A phenylalanine on a target helix, flanked by a β-strand and several arginines, formed the centre of the binding site on the DUF2442 domain-containing protein from Mycobacteriaceae. A 69-residue minibinder was varied against this site, and each mutant was compared with its parent, the best design up to that point. All structures and effects came from computation, and none was measured.

Target sequence: MSEPWIRGCVVQRIMFRDGLVLSLDDNELVISVPFYFTLPKTARDEEEAVLIDPTVARPEHRALFDFAGSECSNASWDEDGSLHLGFSDGHEIHAHSDERRTAWELYGKHHGYAACLAGGQVRVVRHDLPEDESAER

Starting binder: GIGFTLDVTKTPDSVRFTIFLEDDSGTITVTVERDKDGNITVTVDSDNASPEAIALMAIYVERAIKVLQ

Predicted structure:
């Protein structure tokens, strides 16, 4: 399990353009598949996870408006390529790998690139680590 | 196509969103801002908006206002 470099970054822009595109400070996350979005517990409602189809804008995407401005407090991906993000306001994003296409990509202007390729393999290139660890491609 | 794309940006005192018609035929851009006195202003700039896009805009405007309150 690896930790992406986006912990501590703030969600500044949310786009739905044939996928979810999040601006996380100087980083960009693209999720190209339906993903689970966790709505935090409130006084009336229990925590709830909903499946979001990010390919076109829909009324239910209004739930993400509360999410803009949140700070990423936890970020990781599993051995099967599933991405798990937690945010300061209690929202979570969980995106599973896809058999047929890249499920998610993370572009780090100052850090590198990661992508969950078809079948769940995560490919990583880092620019901010010693050369013997990341830049050997 | 019949779908829309959505772009949302937020600061502590503003929410701006744009709904794009997929066939590039039109857009709706809304800016919702709160001033230091707590007054909310809504600015809408649309080009060739369909009834469906306008309905979606209304839902998003309501949410954007609540987010700033």
């Amino acid at each position: 399990m690896s930790e992406p470099w986006i912990r501590g970054c703030v969600v500044q822009r949310i786009m739905f353009r044939d996928g979810l595109v999040l601006s996380l400070d100087d980083n960009e996350l693209v999720i190209s598949v339906p993903f689970y979005f966790t709505l935090p517990k409130t006084a009336r409602d229990e925590e709830e996870a909903v499946l979001i189809d990010p390919t076109v804008a829909r009324p239910e995407h209004r739930a993400l408006f509360d999410f803009a401005g949140s700070e990423c407090s936890n970020a990781s991906w599993d051995e099967d390529g599933s991405l798990h993000l937690g945010f300061s306001d209690g929202h979570e994003i969980h995106a599973h790998s896809d058999e047929r296409r890249t499920a998610w990509e993370l572009y780090g202007k100052h850090h590198g690139y990661a992508a969950c390729l078809a079948g769940g393999q995560v490919r990583v290139v880092r620019h901010d680590l010693p050369e013997d660890e990341s830049a050997e491609r | 196509g019949i779908g829309f794309t959505l772009d949302v940006t937020k600061t502590p005192d503003s929410v701006r969103f744009t709904i794009f018609l997929e066939d590039d035929s039109g857009t709706i851009t809304v800016t919702v801002e709160r001033d230091k006195d707590g007054n909310i202003t809504v600015t809408v700039d649309s080009d060739n908006a369909s009834p469906e896009a306008i309905a979606l805009m209304a839902i998003y405007v309501e949410r954007a206002i609540k987010v700033l309150q």

## Mutant 1: Glu22Leu

Binder Glu22, on the second strand, only grazed target Thr55 and Val56. Glu22Leu was a probable impairment to predicted binding. The complex could not be modelled reliably, and such faint original contacts did not explain the loss.

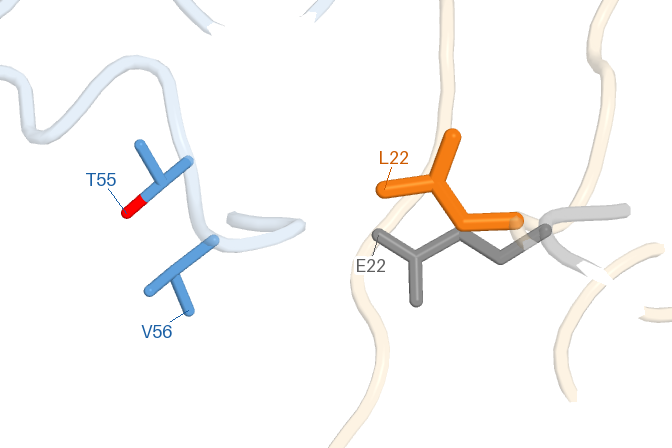
Binder Glu22Leu near target Thr55 and Val56, with the old side chain gray, the new one orange and target residues blue. Here and below, any dashes link polar atoms that lie close in one sampled model; the description keeps to bonds found in a majority of the models.

## Mutant 2: Thr5Met+Arg63Leu

On the binder's first strand, Thr5 lay against target Arg17, while Arg63 on its helix contacted target Arg62 and Phe65 and formed a salt bridge with Asp66. Thr5Met+Arg63Leu was predicted to weaken binding. No dependable structure emerged. Leucine cannot form the salt bridge, a plausible cause, although Met5 may have contributed.

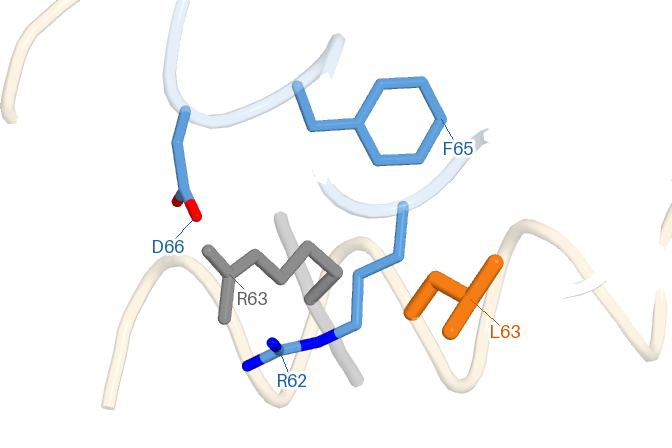
Binder Arg63Leu with target Arg62, Phe65 and Asp66.

## Mutant 3: Asp7Trp+Arg63Ser

Binder Asp7, on the first strand, paired with target Arg13, as binder Arg63 did with target Asp66. In computed binding, Asp7Trp+Arg63Ser was a step backward from the parent. Its placement was uncertain, perhaps because both salt bridges had been removed at once.

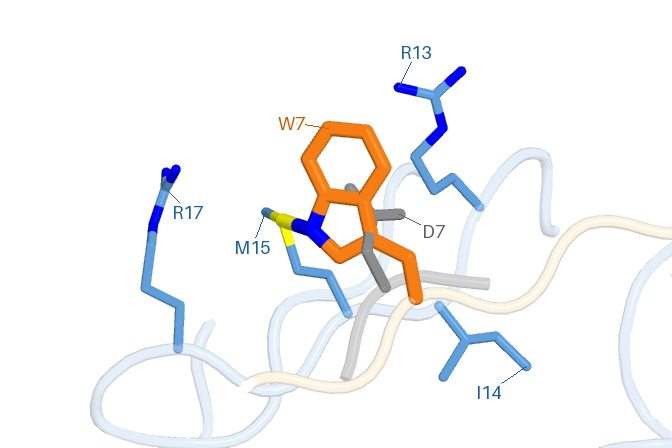
Binder Asp7Trp with target Arg13, Ile14, Met15 and Arg17.

## Mutant 4: Thr9Leu

Binder Thr9, on the first strand, rested against target Arg13. If tested, Thr9Leu would be expected to come out about level with the parent. Leucine kept that contact, and binder Leu56 gained one with target Arg58. Either side chain apparently served in this arrangement, and the substitution was not retained.

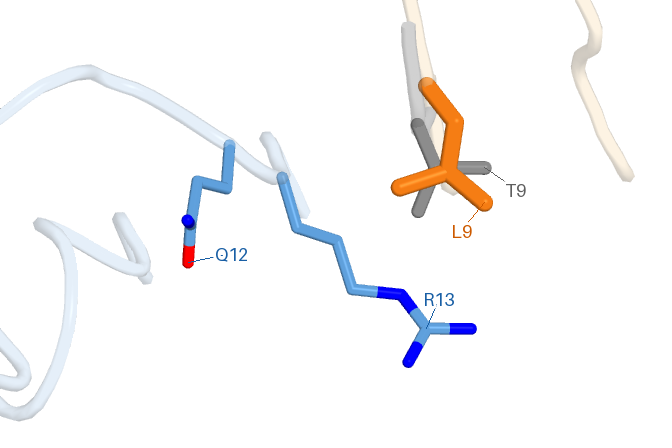
Binder Thr9Leu with target Gln12 and Arg13.

## Mutant 5: Leu6Pro

Binder Leu6, on the first strand, made a backbone hydrogen bond with target Phe16 and nestled against Phe16 and Phe65. The Leu6Pro mutant was predicted to be a worse binder than the parent. It had no reliable bound position. Proline lacks an amide hydrogen and distorts strands, so it probably disrupted the pairing with the target.

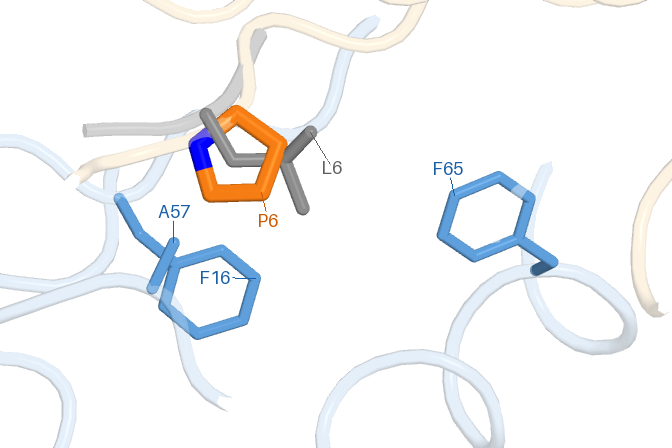
Binder Leu6Pro, laid onto the parent's pose, with target Phe16, Ala57 and Phe65.

## Mutant 6: Arg63Lys+Val67Met

Arg63 and Val67, a turn apart on the binder helix, both contacted target Phe65 and Asp66. Arg63Lys+Val67Met probably impaired binding, according to the prediction. The complex was poorly defined even though the positive charge was preserved. Lysine may have matched arginine's geometry badly, or methionine may have crowded the interface.

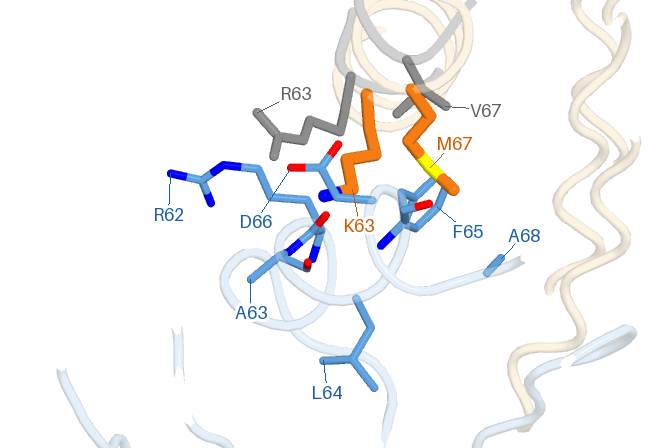
Binder Arg63Lys+Val67Met, laid onto the parent's pose, near target Arg62, Phe65, Asp66 and Ala68.

## Mutant 7: Arg63Gly+Ala64Gly

Next to the salt-bridging Arg63 on the binder helix, Ala64 lightly brushed target Phe65. Arg63Gly+Ala64Gly weakened modelled binding. No trustworthy pose was found. Besides removing the arginine's contacts, adjacent glycines probably loosened the helix.

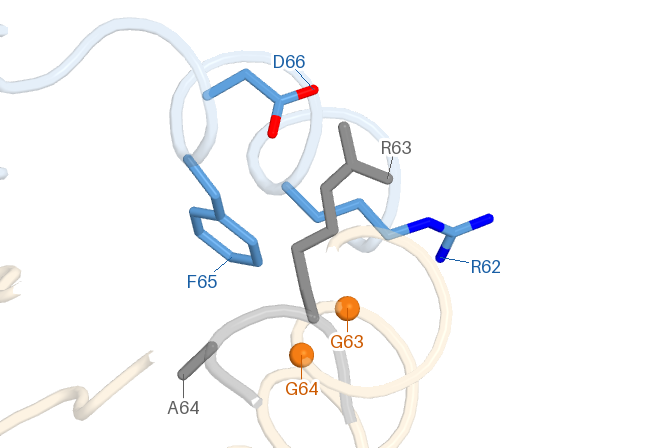
Binder Arg63Gly+Ala64Gly with target Arg62, Phe65 and Asp66.

## Mutant 8: Phe4Leu+Lys10Leu

On the binder's first strand, Phe4 shared a backbone hydrogen bond with target Ala57, and Lys10 lay against target Ala68. In predicted binding, Phe4Leu+Lys10Leu was a large improvement over the starting design, and it became the parent.

The strand pairing shifted by two residues. Binder Ile2 took over the backbone bond to target Ala57, and Leu4 replaced Leu6 in bonding to and packing against target Phe16. Binder Thr5 moved onto target Arg13 and Met15, while Leu10 only skimmed target Gly69. Leucine may have fitted beside Phe16 more easily than phenylalanine, favoring this new register, but neither substitution was examined alone.

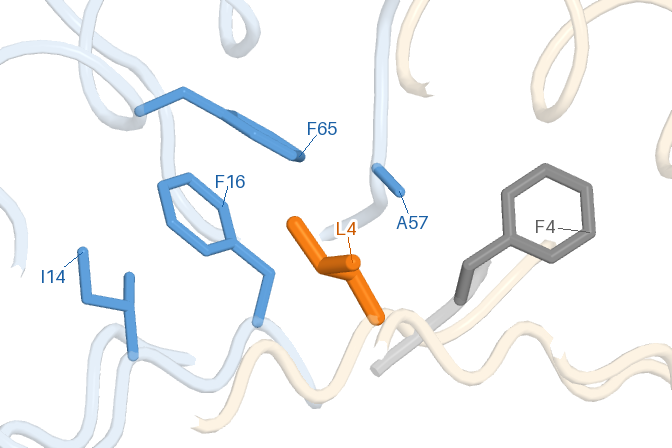
Binder Phe4Leu with target Ile14, Phe16, Ala57 and Phe65, the old binder laid onto the new pose.

## Mutant 9: Gly1Glu

The binder's N-terminal Gly1 made marginal contact with target Val56. In a test, Gly1Glu would be expected to fall far behind the parent. Glutamate made the same faint contact, but the strand slipped toward its original register, with binder Leu4 bonding to target Ala57 instead of Phe16. The shifted register may have needed glycine's flexibility at the chain end.

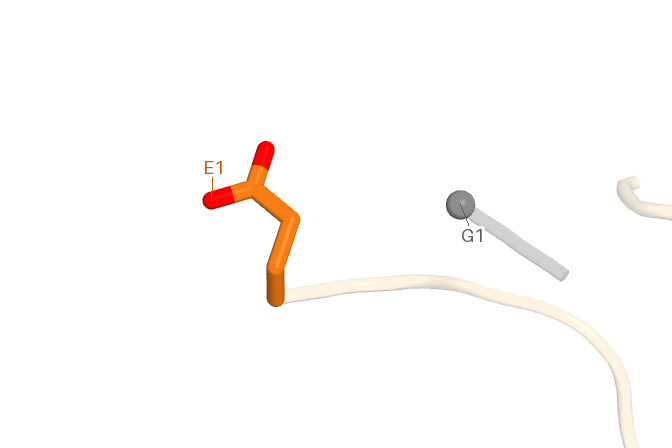
Binder Gly1Glu, the old binder laid onto the new pose, with no target residue close enough to be drawn.

## Mutant 10: Thr5Ser+Leu10Lys

Binder Thr5 sat against target Arg13 and Met15, and binder Leu10 scarcely reached target Gly69. The Thr5Ser+Leu10Lys mutant was computed to be a much worse binder than the parent. The original register returned, placing Ser5 on target Arg17 and Lys10 on target Ala68. Loss of threonine's strand-favoring branch, recovery of the lysine contact, or both could have been responsible.

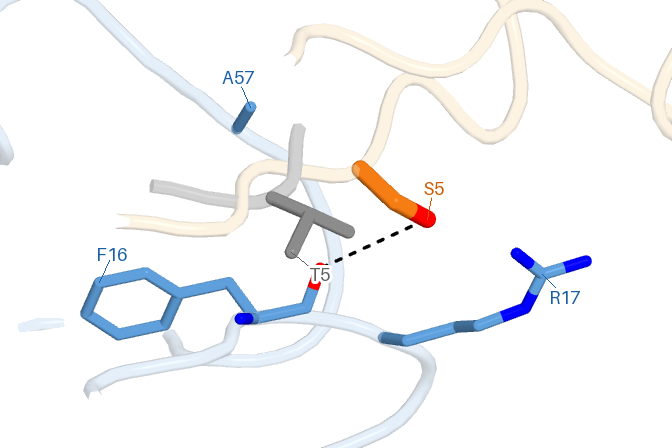
Binder Thr5Ser with target Phe16, Arg17 and Ala57, the old binder laid onto the new pose.

## Mutant 11: Gly3Lys

Binder Gly3, on the first strand, lay just within reach of target Phe16, Arg17 and Ala57. Gly3Lys was a probable wash for predicted binding and was not carried forward. Lysine settled against target Arg17, and binder Arg63 came close to target Arg62. Repulsion between like charges may have offset the added packing.

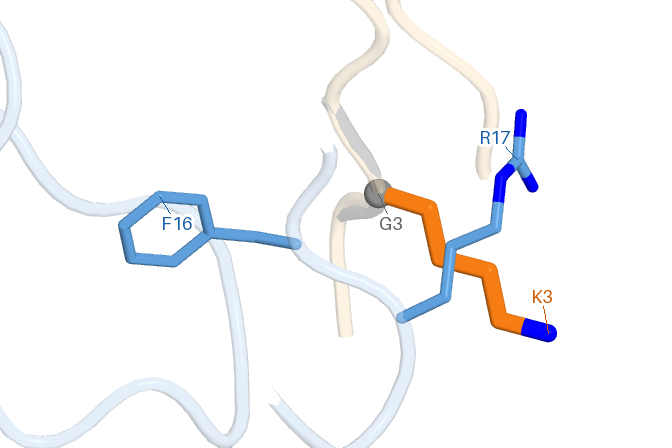
Binder Gly3Lys with target Phe16 and Arg17.

## Mutant 12: Thr9Leu

In the shifted parent, binder Thr9 had no consistent target contact. Here Thr9Leu was predicted to weaken binding greatly. Leucine met target Arg13 as the strand slid back, and binder Ile2 and Leu4 lost their backbone bonds to target Ala57 and Phe16. Leucine probably favored the original register, which would explain why it had been harmless in the starting design.

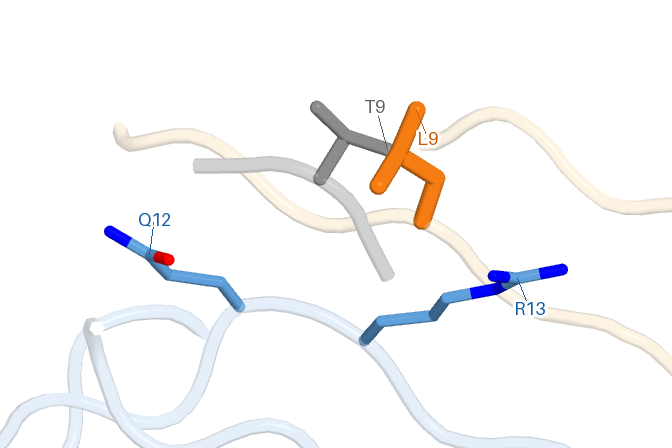
Binder Thr9Leu with target Gln12 and Arg13, the old binder laid onto the new pose.

## Mutant 13: Gly3Pro

Binder Gly3, in slight contact with target Phe16, Arg17 and Ala57, sat between the backbone-bonded Ile2 and Leu4 of its own chain. For modelled binding, Gly3Pro was a large step backward. Proline merely grazed target Val56, both flanking bonds were lost, and binder Leu4 paired with target Ala57. Since lysine had been tolerated here, proline's constrained backbone was a likelier cause than its size.

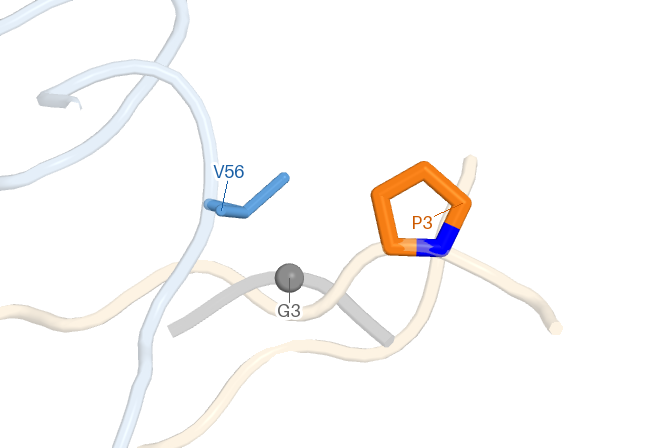
Binder Gly3Pro with target Val56, the old binder laid onto the new pose.

## Mutant 14: Pro51Val+Tyr60Phe

On the binder helix, Pro51 made no lasting target contact, whereas Tyr60 hydrogen-bonded to the backbone of target Arg58 and leaned on Arg62 and Phe65. Pro51Val+Tyr60Phe was expected to trail the parent by a wide margin if tested. Val51 likewise made no steady contact, Phe60 touched target Pro59, His61, Arg62 and Phe65, and the strand slipped back. The tyrosine hydroxyl may have anchored the pose, although an effect of Val51 could not be excluded.

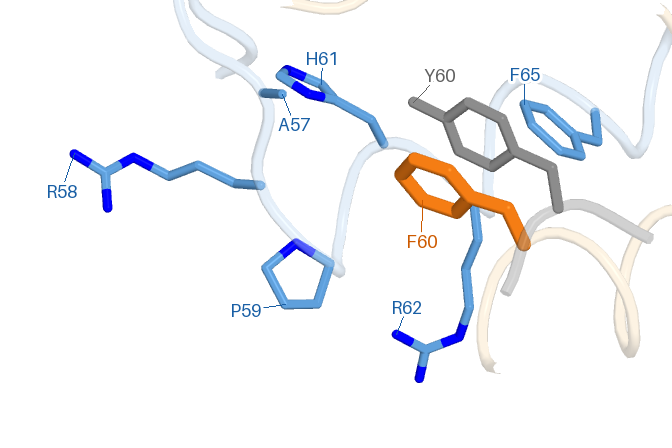
Binder Tyr60Phe near target Arg58, Pro59, His61, Arg62 and Phe65.

## Mutant 15: Ile19Tyr

Binder Ile19 reached from the second strand to target Phe65. The Ile19Tyr mutant was predicted to be a far poorer binder than the parent. It could not be placed with confidence, probably because the large, polar-tipped ring did not fit this hydrophobic space.

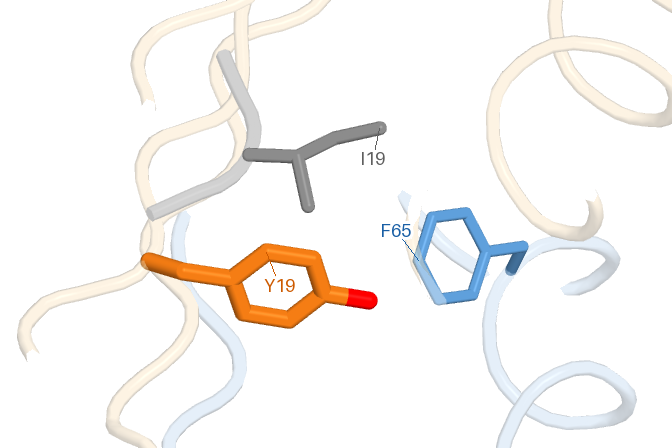
Binder Ile19Tyr, laid onto the parent's pose, with target Phe65.

## Mutant 16: Leu56Ile

Leu56 on the binder helix covered target Ala57, Arg58 and Pro59. Leu56Ile was a probable impairment to computed binding. Isoleucine reached only Pro59, and binder Glu22 lost a salt bridge with target Arg17. Branching nearer the backbone apparently narrowed the coverage, and new contacts of binder Ile2 with target Ala57 and binder Tyr60 with target His61 did not compensate.

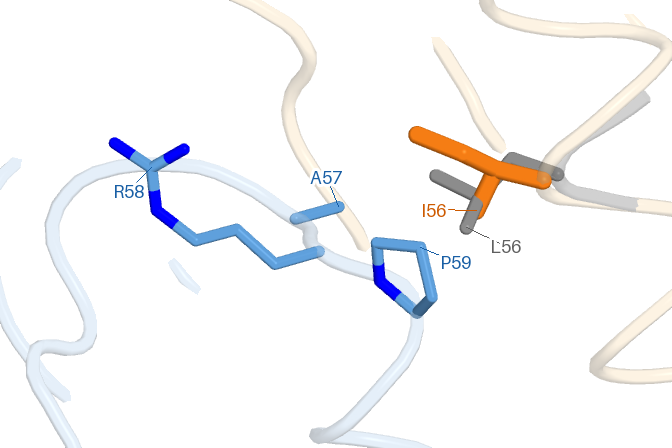
Binder Leu56Ile with target Ala57, Arg58 and Pro59.

## Mutant 17: Tyr60Asn+Arg63Glu

Binder Tyr60 and Arg63 bonded to target Arg58 and Asp66, respectively, and both lay against target Arg62 and Phe65. Tyr60Asn+Arg63Glu sharply weakened predicted binding. Asn60 kept only the Phe65 contact, while Glu63 retained its packing but brought a negative charge close to Asp66. The lost hydrogen bond and the charge repulsion may both have contributed.

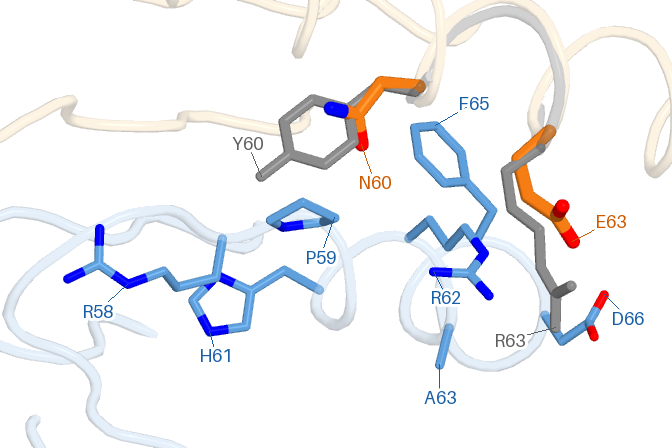
Binder Tyr60Asn+Arg63Glu near target Arg58, Arg62, Phe65 and Asp66.

## Mutant 18: Ile19Leu

Ile19, on the binder's second strand, abutted target Phe65. In predicted binding, Ile19Leu was an improvement over the parent, and it was retained. Leucine kept the contact, and binder Leu4 joined it on Phe65 as binder Phe17 and Ala64 lost touch with that ring. Binder Ile2 and Tyr60 gained packing with target Ala57 and Pro59, respectively. Unlike tyrosine, leucine changed shape without adding bulk, which probably let the interface settle more closely.

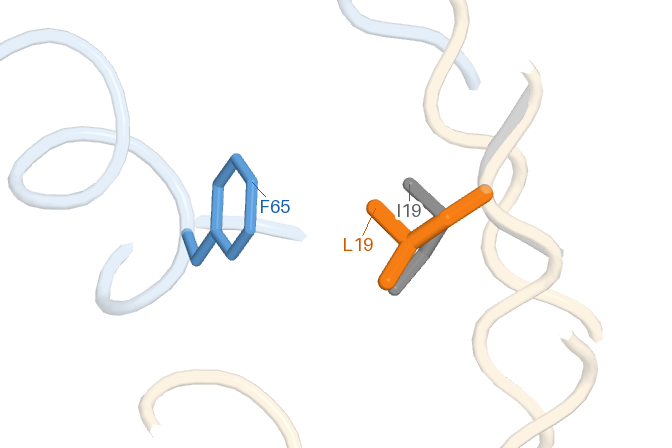
Binder Ile19Leu with target Phe65.

## The final design and the target's preferences

The best design overall was Phe4Leu+Lys10Leu+Ile19Leu. It was predicted to bind far better than the starting design, through a confidently modelled interface.

Final binder: GIGLTLDVTLTPDSVRFTLFLEDDSGTITVTVERDKDGNITVTVDSDNASPEAIALMAIYVERAIKVLQ

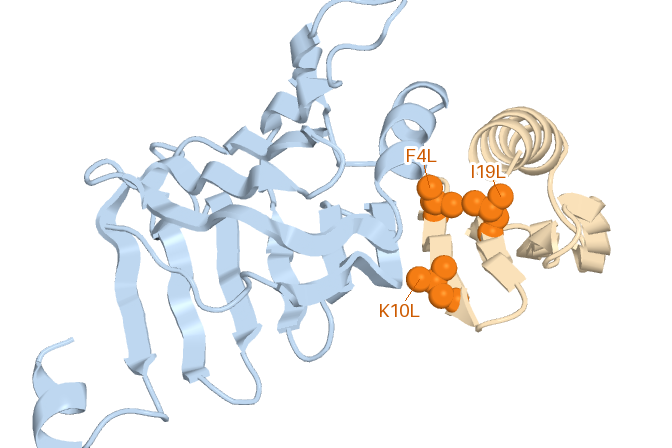
The whole final complex, with the target pale blue, the binder pale orange and side chains that differ from the start as orange spheres.

The predictions favored a binder strand in one particular register, with the backbones of Ile2, Leu4, Leu6 and Val8 bonded to target Ala57, Phe16, Ile14 and Gln12, respectively. This set binder Thr5 against target Arg13 and Met15, with acidic Asp7 paired to Arg13. Around target Phe65, the favored design used medium-sized aliphatic side chains: leucines at positions 4, 6 and 19, and valine at 67. On the binder helix, the predictions favored leucine at 56 over target Ala57 to Pro59, tyrosine at 60 for the target Arg58 backbone, and arginine at 63 opposite target Asp66, although positions 60, 63 and 67 were never substituted alone.

They disfavored proline in the pairing strand, a bulky ring at 19, isoleucine at 56, and every mutant that replaced Tyr60 or Arg63. They also argued against peripheral substitutions, such as glutamate at 1 or leucine at 9, that let the strand slide back to its original register.